The surface covered by this 91-residue minibinder lay along the helices of a DUF2508 domain-containing protein from Eubacteriales. It mixed aliphatic and aromatic side chains with histidines, glutamines, arginines and several acidic residues.

The target sequence was: MFRQKRLARAAQIRCENTRRAFHLSLQQLRQNEAAFQQAQEDFAIERTIYEHAALMCHCRAILRELRGSGTCLHL

The starting binder was: SGNLSRAEILKEFLSRLNINAEKFKEYRDEEEVKPLVRDVLKSVKVFFDKNPDFAELVEGENLTGDDPDKAVAVLENIAERVKAKIEELEA

In silico complex, binder last:
Amino acid sequence: MFRQKRLARAAQIRCENTRRAFHLSLQQLRQNEAAFQQAQEDFAIERTIYEHAALMCHCRAILRELRGSGTCLHL
Amino acid sequence: SGNLSRAEILKEFLSRLNINAEKFKEYRDEEEVKPLVRDVLKSVKVFFDKNPDFAELVEGENLTGDDPDKAVAVLENIAERVKAKIEELEA
């Protein structure tokens, strides 16, 4: 009984941490959009494009974790 | 200096359009994607405001809203026109 409660609580904490990571990754993508909108030099525009691609790969990995666990599908 | 050619500017924008369209296809079931959809469509508007010589490429497209499936359609339509324009400039 106590072991089951500890395991359920640990899974809930893991799900909450993964959800927080997903929220943070979306914030990073939104910050990148704002940087693209505000960029005034070709170098800054080009940098935001490379950073955008890297962020997409990161966000995809987190999304797979949320969907693969089953317990994180209820955002 | 930092001057890209007109075709290079479009190629970089095209890459961003394609990545964003694929992202919205992957995230369309996530309610939290809606603010990002709004930001991406704003980025498209800002790009064409800054580059009015390309304004015909966005003509008729709705850059409002937050529906990821509608945004994918808009981004893909614009991407097709941008790709054709790049080919014209490099011909």
């Amino acid at each position: 009984m106590f072991r089951q409660k500890r395991l359920a609580r640990a899974a809930q904490i893991r799900c909450e941490n993964t959800r927080r990571a997903f929220h943070l990754s979306l914030q990073q993508l939104r910050q990148n959009e704002a940087a693209f909108q505000q960029a005034q030099e070709d170098f800054a525009i080009e940098r935001t494009i490379y950073e955008h691609a890297a962020l997409m790969c990161h966000c995809r990995a987190i999304l797979r974790e949320l969907r693969g666990s089953g317990t994180c599908l209820h955002l | 200096s930092g001057n890209l050619s007109r075709a290079e500017i479009l190629k970089e924008f095209l890459s961003r359009l394609n990545i964003n369209a694929e992202k919205f296809k992957e995230y369309r079931d996530e309610e939290e994607v809606k603010p990002l959809v709004r930001d991406v469509l704003k980025s498209v508007k800002v790009f064409f405001d800054k580059n009015p010589d390309f304004a015909e490429l966005v003509e008729g497209e709705n850059l409002t809203g937050d529906d990821p499936d509608k945004a994918v359609a808009v981004l893909e339509n614009i991407a097709e026109r941008v790709k054709a324009k790049i080919e014209e400039l490099e011909a």

Binder helix 1 ran past target Ile49, His52 and Met56 toward Arg60 and Arg67, while helix 2 followed target His23, Arg30, Glu33, Phe36 and Gln37. All structures and binding effects described here were computed, not measured. Each mutant was made from the best design so far, the parent, and its replacements were carried forward only if it ranked above that parent.

On a first look, Y27M was predicted to help binding a great deal. Binder Tyr27, in helix 1, had rested against target Leu26 and Leu63 and hydrogen-bonded to the backbone of Cys59. Methionine gave up that bond and packed against target Leu26 and Cys59. A flexible, nonpolar side chain probably fitted this hydrophobic patch better than a rigid ring bearing a hydroxyl. This mutant became the parent.

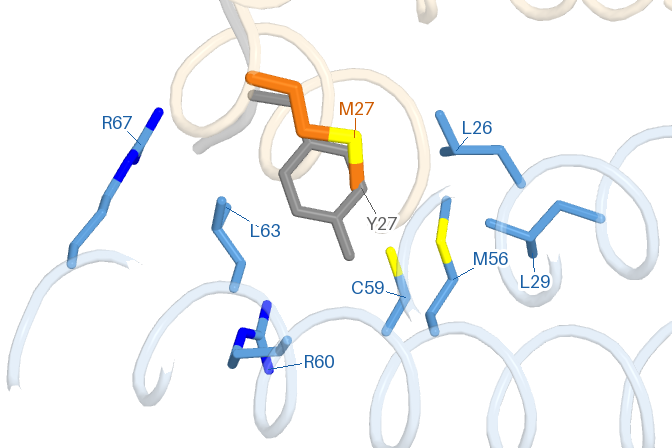
Y27M, with the old side chain in gray, the new one in orange and target residues, including Leu26, Cys59 and Leu63, in blue. Dashes in these pictures mark polar contacts in a single prediction; the text counts only contacts that most of the models share.

Modeled next were E30H and D39E, which together appeared to leave binding unaffected. In the binder's loop, His30 kept the contact with target Phe22 but lost Leu75. In helix 2, Glu39 traded the aspartate's salt bridge to target Arg30 for packing and added a hydrogen bond to Gln37, while binder Asn20 gained one to target Glu33. The gains and losses may have cancelled.

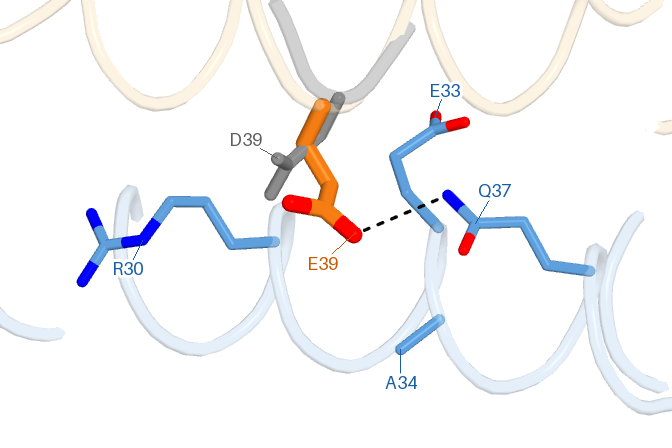
D39E beside target Arg30, Glu33 and Gln37.

With E26V and L36M, the prediction was a far looser binder than the parent. Valine in helix 1 kept the backbone hydrogen bond to target Arg67 and touched Leu63, but lost the glutamate's salt bridge to Arg60. Binder Met36 retained the leucine's contacts with target Leu29 and Arg30 and added Leu26. Either the lost charge pair or a poorer fit of methionine could have outweighed the extra packing.

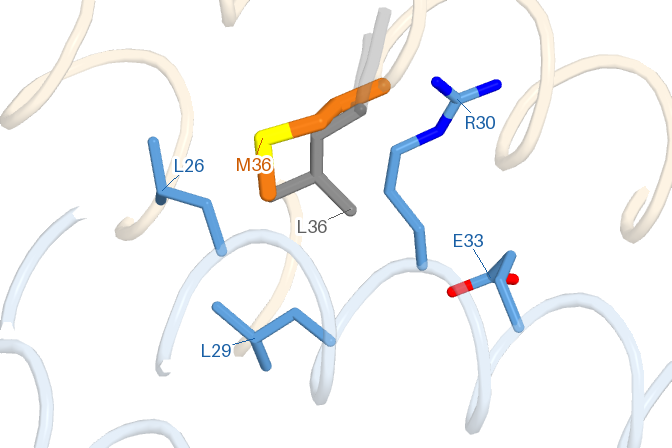
L36M among target Leu26, Leu29, Arg30 and Glu33.

The sequence containing E32H was computed to bind about as tightly as the parent. Binder Glu32, early in helix 2, had hydrogen-bonded to target His23 and packed against it, whereas histidine only grazed His23, Leu26 and Leu75. That hydrogen bond therefore seemed dispensable.

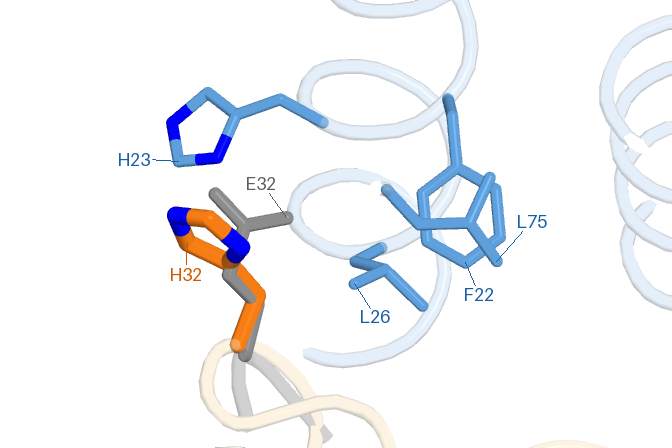
E32H near target His23, Leu26 and Leu75.

The R16S mutant was expected to bind far less tightly than the parent. From helix 1, binder Arg16 had formed a salt bridge with target Glu33, hydrogen-bonded to Asn32 and the Thr48 backbone, and lain against Phe36 and His52. With serine, the binder could not be placed reliably. So short a side chain presumably could not replace an arginine whose length and charged tip tied these residues together.

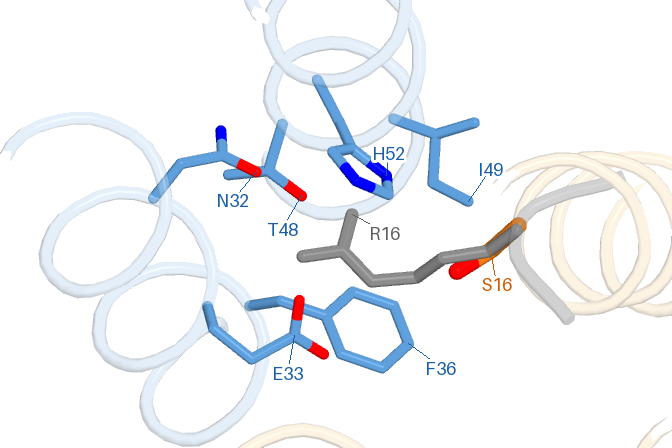
R16S with target Asn32, Glu33, Phe36, Thr48 and His52.

At a glance, E32V with S43Q seemed to hurt predicted binding badly. Binder Val32 touched target His23 and Leu75 without a hydrogen bond. Binder Ser43 had hydrogen-bonded to target Glu33 and Gln37 and touched Phe36, but glutamine merely leaned on Glu33. The binder shifted, and its Asn20 lost the bond to target His52. Since position 32 had tolerated histidine, crowding at 43 was the likelier cause, though it was not tested alone.

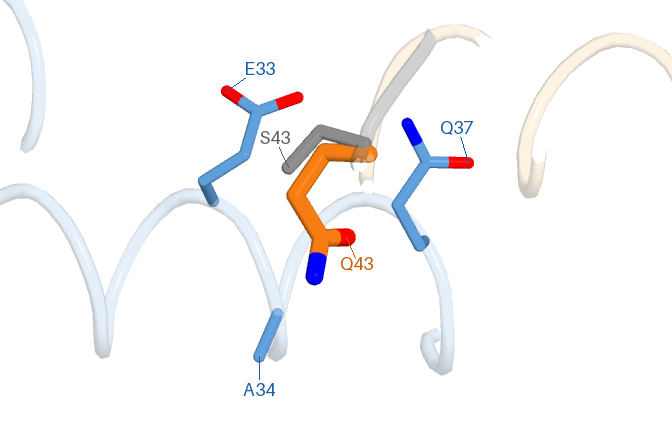
S43Q near target Glu33, Ala34 and Gln37, with the old binder laid onto the new pose.

When E30N and D39R were modeled together, they appeared to impair binding severely. Binder Glu30 had touched target Phe22 and Leu75, and binder Asp39 had paired with target Arg30. The mutant had no trustworthy placement from which to read new contacts. Repulsion between the incoming arginine and target Arg30 was a plausible reason, although the loop replacement may have contributed.

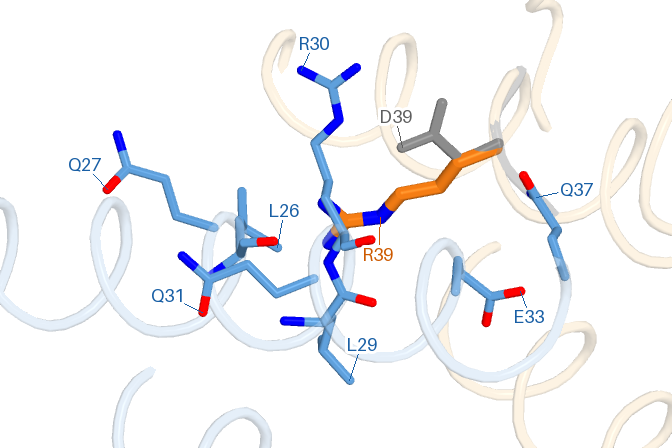
D39R near target Arg30, Glu33 and Gln37, with the mutant laid onto the parent's pose.

For F47T, the calculation suggested a binder on par with the parent. Binder Phe47, in helix 2, only brushed target Phe36 in this parent, and threonine did the same. The large ring apparently contributed little across the interface.

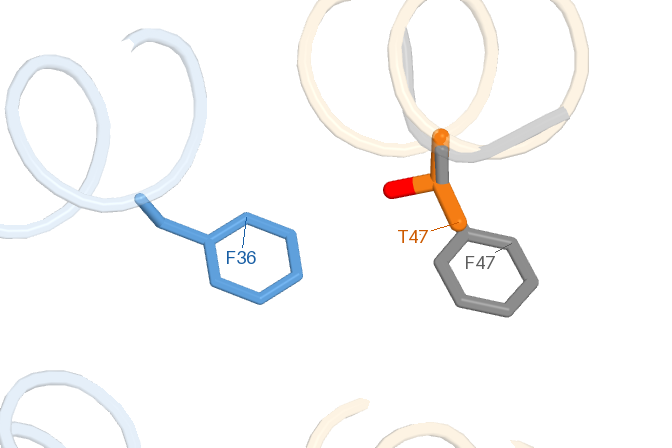
F47T opposite target Phe36.

The sequence carrying E32A and D39E was predicted to bind more loosely. Binder Ala32 lost the hydrogen bond to target His23, while binder Glu39 kept a salt bridge to target Arg30 but let go of Glu33 and Gln37. The pose moved, bringing binder Leu4 against target Glu41 and Ile45 and breaking the bond from binder Glu26 to target Arg67. Both positions had tolerated change before, so the fault may have lain with alanine itself or with the combination.

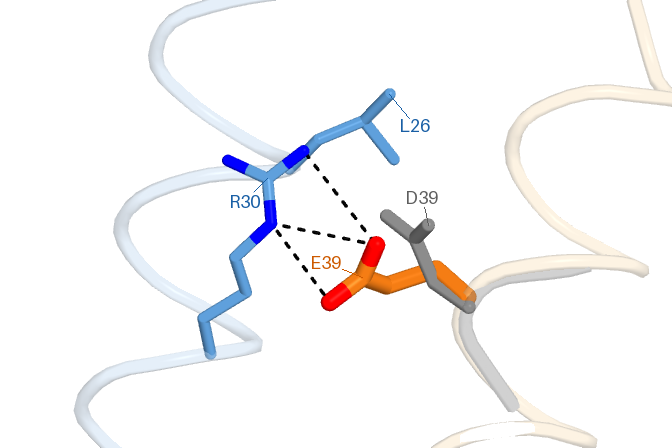
D39E near target Leu26 and Arg30, with the old binder superposed on the new pose.

The mutant with L36D and V40R was expected to hold the target far less tightly than the parent. In helix 2, binder Leu36 had packed against target Leu29 and Arg30, and binder Val40 against target Glu33. Although each new charge had an opposite charge nearby, no convincing complex emerged. Burying charged groups where nonpolar side chains had fitted probably cost more than ion pairing could repay.

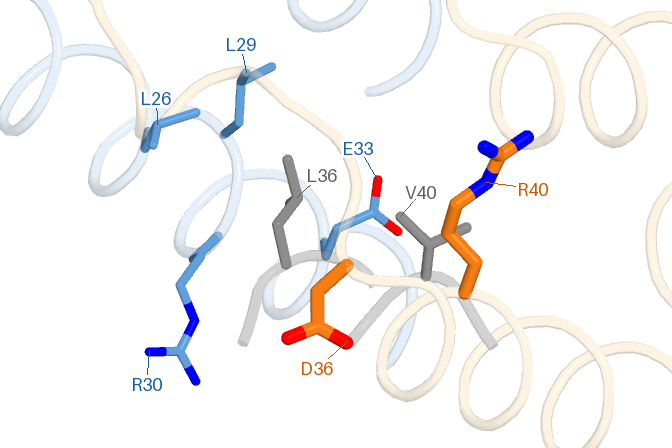
L36D and V40R near target Leu29, Arg30 and Glu33, with the mutant placed in the parent's pose.

A quick reading of E12N with N20M pointed to much weaker predicted binding. In helix 1, Asn12 stayed against target Ile49 and removed a negative charge from beside target Glu46, which would ordinarily be welcome. Binder Met20 packed against target His52 and Met56 but lost the asparagine's hydrogen bond to His52. That made position 20 the more natural suspect, though the pair could not settle it.

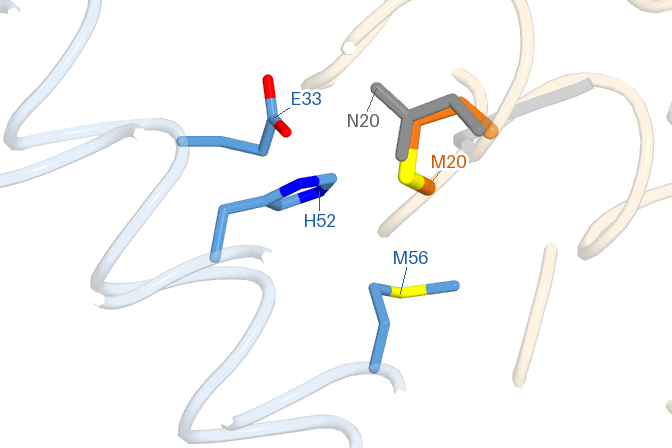
N20M with target Glu33, His52 and Met56.

Here the model carried P35W and K50N, and binding appeared greatly impaired. Binder Trp35 lay against target Arg30, as proline had, and found no new partner. At the other end of helix 2, Lys50 had hydrogen-bonded to the backbone of target Gln37 and Ala39, whereas asparagine scarcely reached Gln37. The lost bonds, the bulk of tryptophan or both could have been responsible.

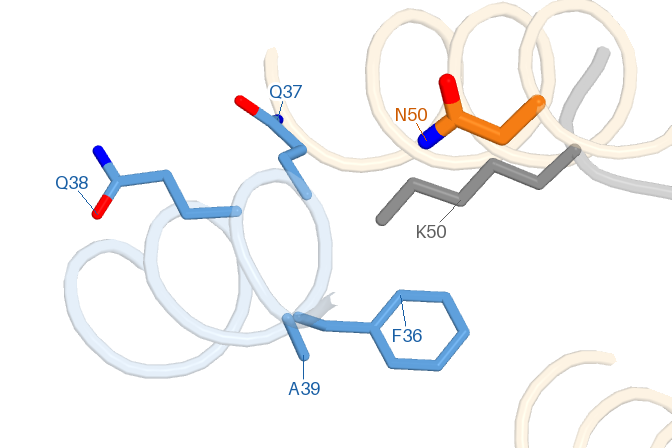
K50N beside target Gln37, Gln38 and Ala39.

E12L with N20R gave a binder computed to be far looser than the parent. Binder Leu12 packed against target Glu46 and Ile49 without the former charge repulsion. Binder Arg20 kept a hydrogen bond to target His52 and added a salt bridge to Glu33. These contacts looked favorable and did not explain the result.

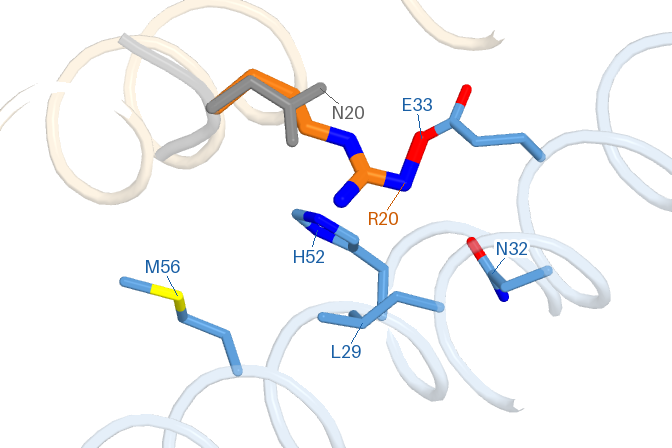
N20R among target Asn32, Glu33, His52 and Met56.

The sequence containing E26K and D39E bound much more loosely in the prediction. Binder Lys26 lost the salt bridge to target Arg60 and made only a glancing contact with Arg67. Binder Glu39 gained a hydrogen bond to target Gln37 but no longer paired with Arg30. D39E had been tolerated alongside E30H, so the charge reversal, or the loss of both salt bridges at once, may have been too much for this parent.

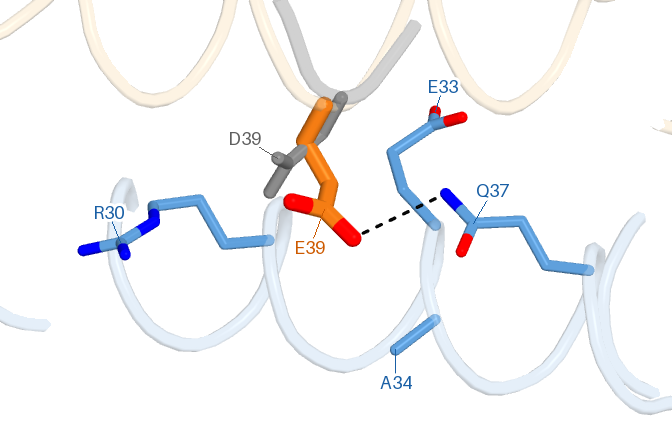
D39E with target Arg30, Glu33, Ala34 and Gln37.

The mutant combining E12L and K23G was expected to bind more tightly than the parent. Binder Leu12 again lay against target Glu46 and Ile49. Binder Lys23, also in helix 1, had packed against target Met56 and Arg60, holding its positive charge near the arginine's, and glycine left almost no contact there. Binder Glu26 gained a salt bridge to target Arg64, and binder Met27 reached target Met56.

Relief of two like-charge pairings was a reasonable explanation, though neither replacement was tested alone. The result also suggested that N20R had been the liability in the earlier pairing with E12L. Both E12L and K23G joined Y27M in the new parent.

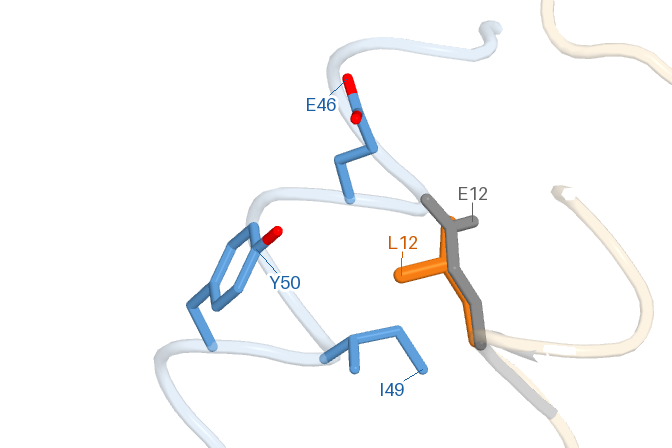
E12L against target Glu46, Ile49 and Tyr50.

On a quick pass, I19R seemed neutral for predicted binding. Binder Ile19, in helix 1, had packed against target His52, Ala53 and Met56. Arginine preserved all of this, presumably through its aliphatic stem, and added a hydrogen bond to His52. The cost of partly burying a charge may have offset the new bond, and isoleucine stayed.

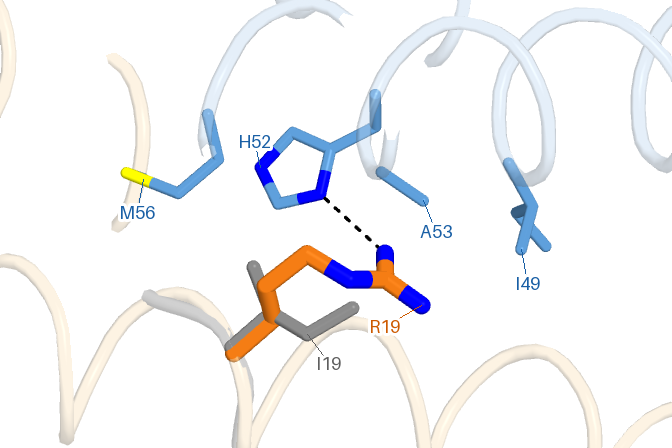
I19R beside target His52, Ala53 and Met56.

The replacement modeled in this case was F13P, and it appeared to damage binding severely. Binder Phe13 had rested against target Phe36, and with proline no dependable binding mode was found. Besides removing the ring, proline lacks the amide hydrogen that a helix needs, so it may have distorted helix 1 a turn before binder Arg16.

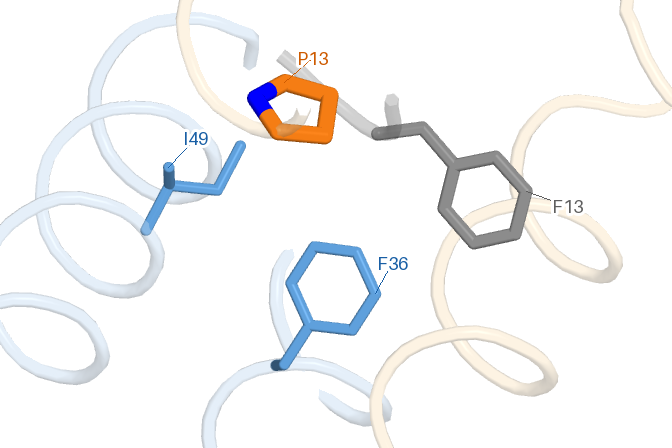
F13P near target Phe36 and Ile49.

With S1H and E26K, the predicted affinity was about level with the parent's. Binder Ser1 had only skimmed the target, and histidine made no lasting contact, though binder Asn3 gained a backbone hydrogen bond to target Asp42. Binder Lys26 lost the salt bridges to target Arg60 and Arg64, yet still lay against Arg60 and kept the backbone bond to Arg67. The contacts did not explain this tolerance. Perhaps a lysine was easier to accommodate with binder Lys23 gone and Asp39 intact.

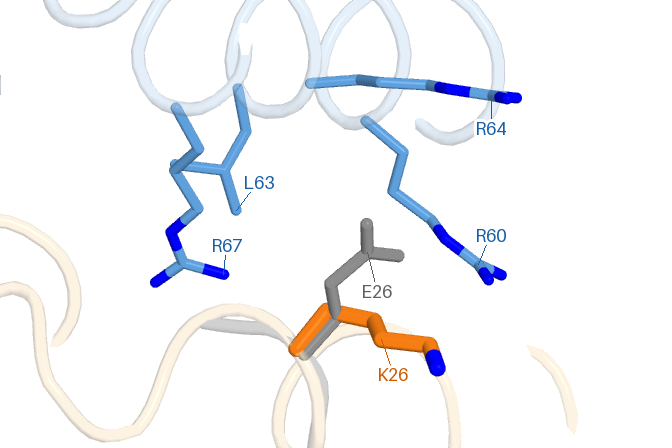
E26K among target Arg60, Arg64 and Arg67.

The best design overall carried E12L, K23G and Y27M. It ranked far above the start, and its interface was predicted with confidence.

Its sequence was: SGNLSRAEILKLFLSRLNINAEGFKEMRDEEEVKPLVRDVLKSVKVFFDKNPDFAELVEGENLTGDDPDKAVAVLENIAERVKAKIEELEA

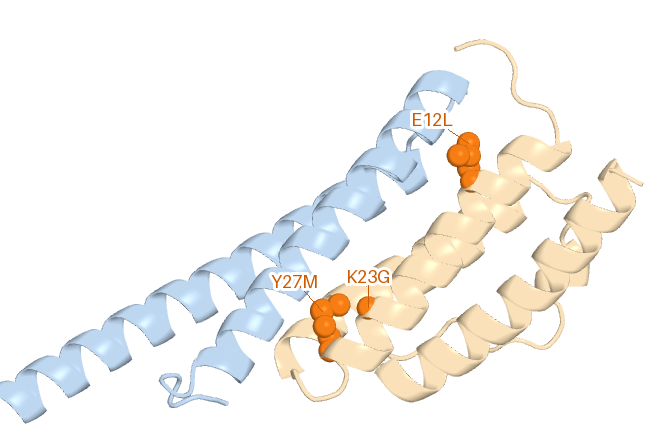
The whole final complex, with the target in pale blue, the binder in pale orange and the side chains that differ from the start as orange spheres.

For this target, the predictions favored an arginine at binder position 16, reaching target Asn32, Glu33, Phe36 and His52 from an intact helix, and methionine over tyrosine at 27, facing the hydrophobic patch around target Met56 and Leu63. On the weaker evidence of paired replacements, they favored leucine at 12 together with glycine at 23, which kept like charges away from target Glu46 and Arg60. Paired replacements also supported small hydrogen-bonding side chains at binder positions 20 and 43, nonpolar ones at 36 and 40, an aspartate at 39 facing target Arg30, and a lysine at 50 long enough to reach the target backbone.

Binder Glu26 complemented the target's cluster of arginines, though its importance seemed to depend on the surrounding sequence. Binder positions 19, 32 and 47 each accepted a quite different side chain without benefit. The predictions argued most directly against serine at 16 and proline at 13, and more tentatively against charges at 36 and 40, a positive charge at 39, and longer side chains at 20 or 43, even where a replacement added contacts.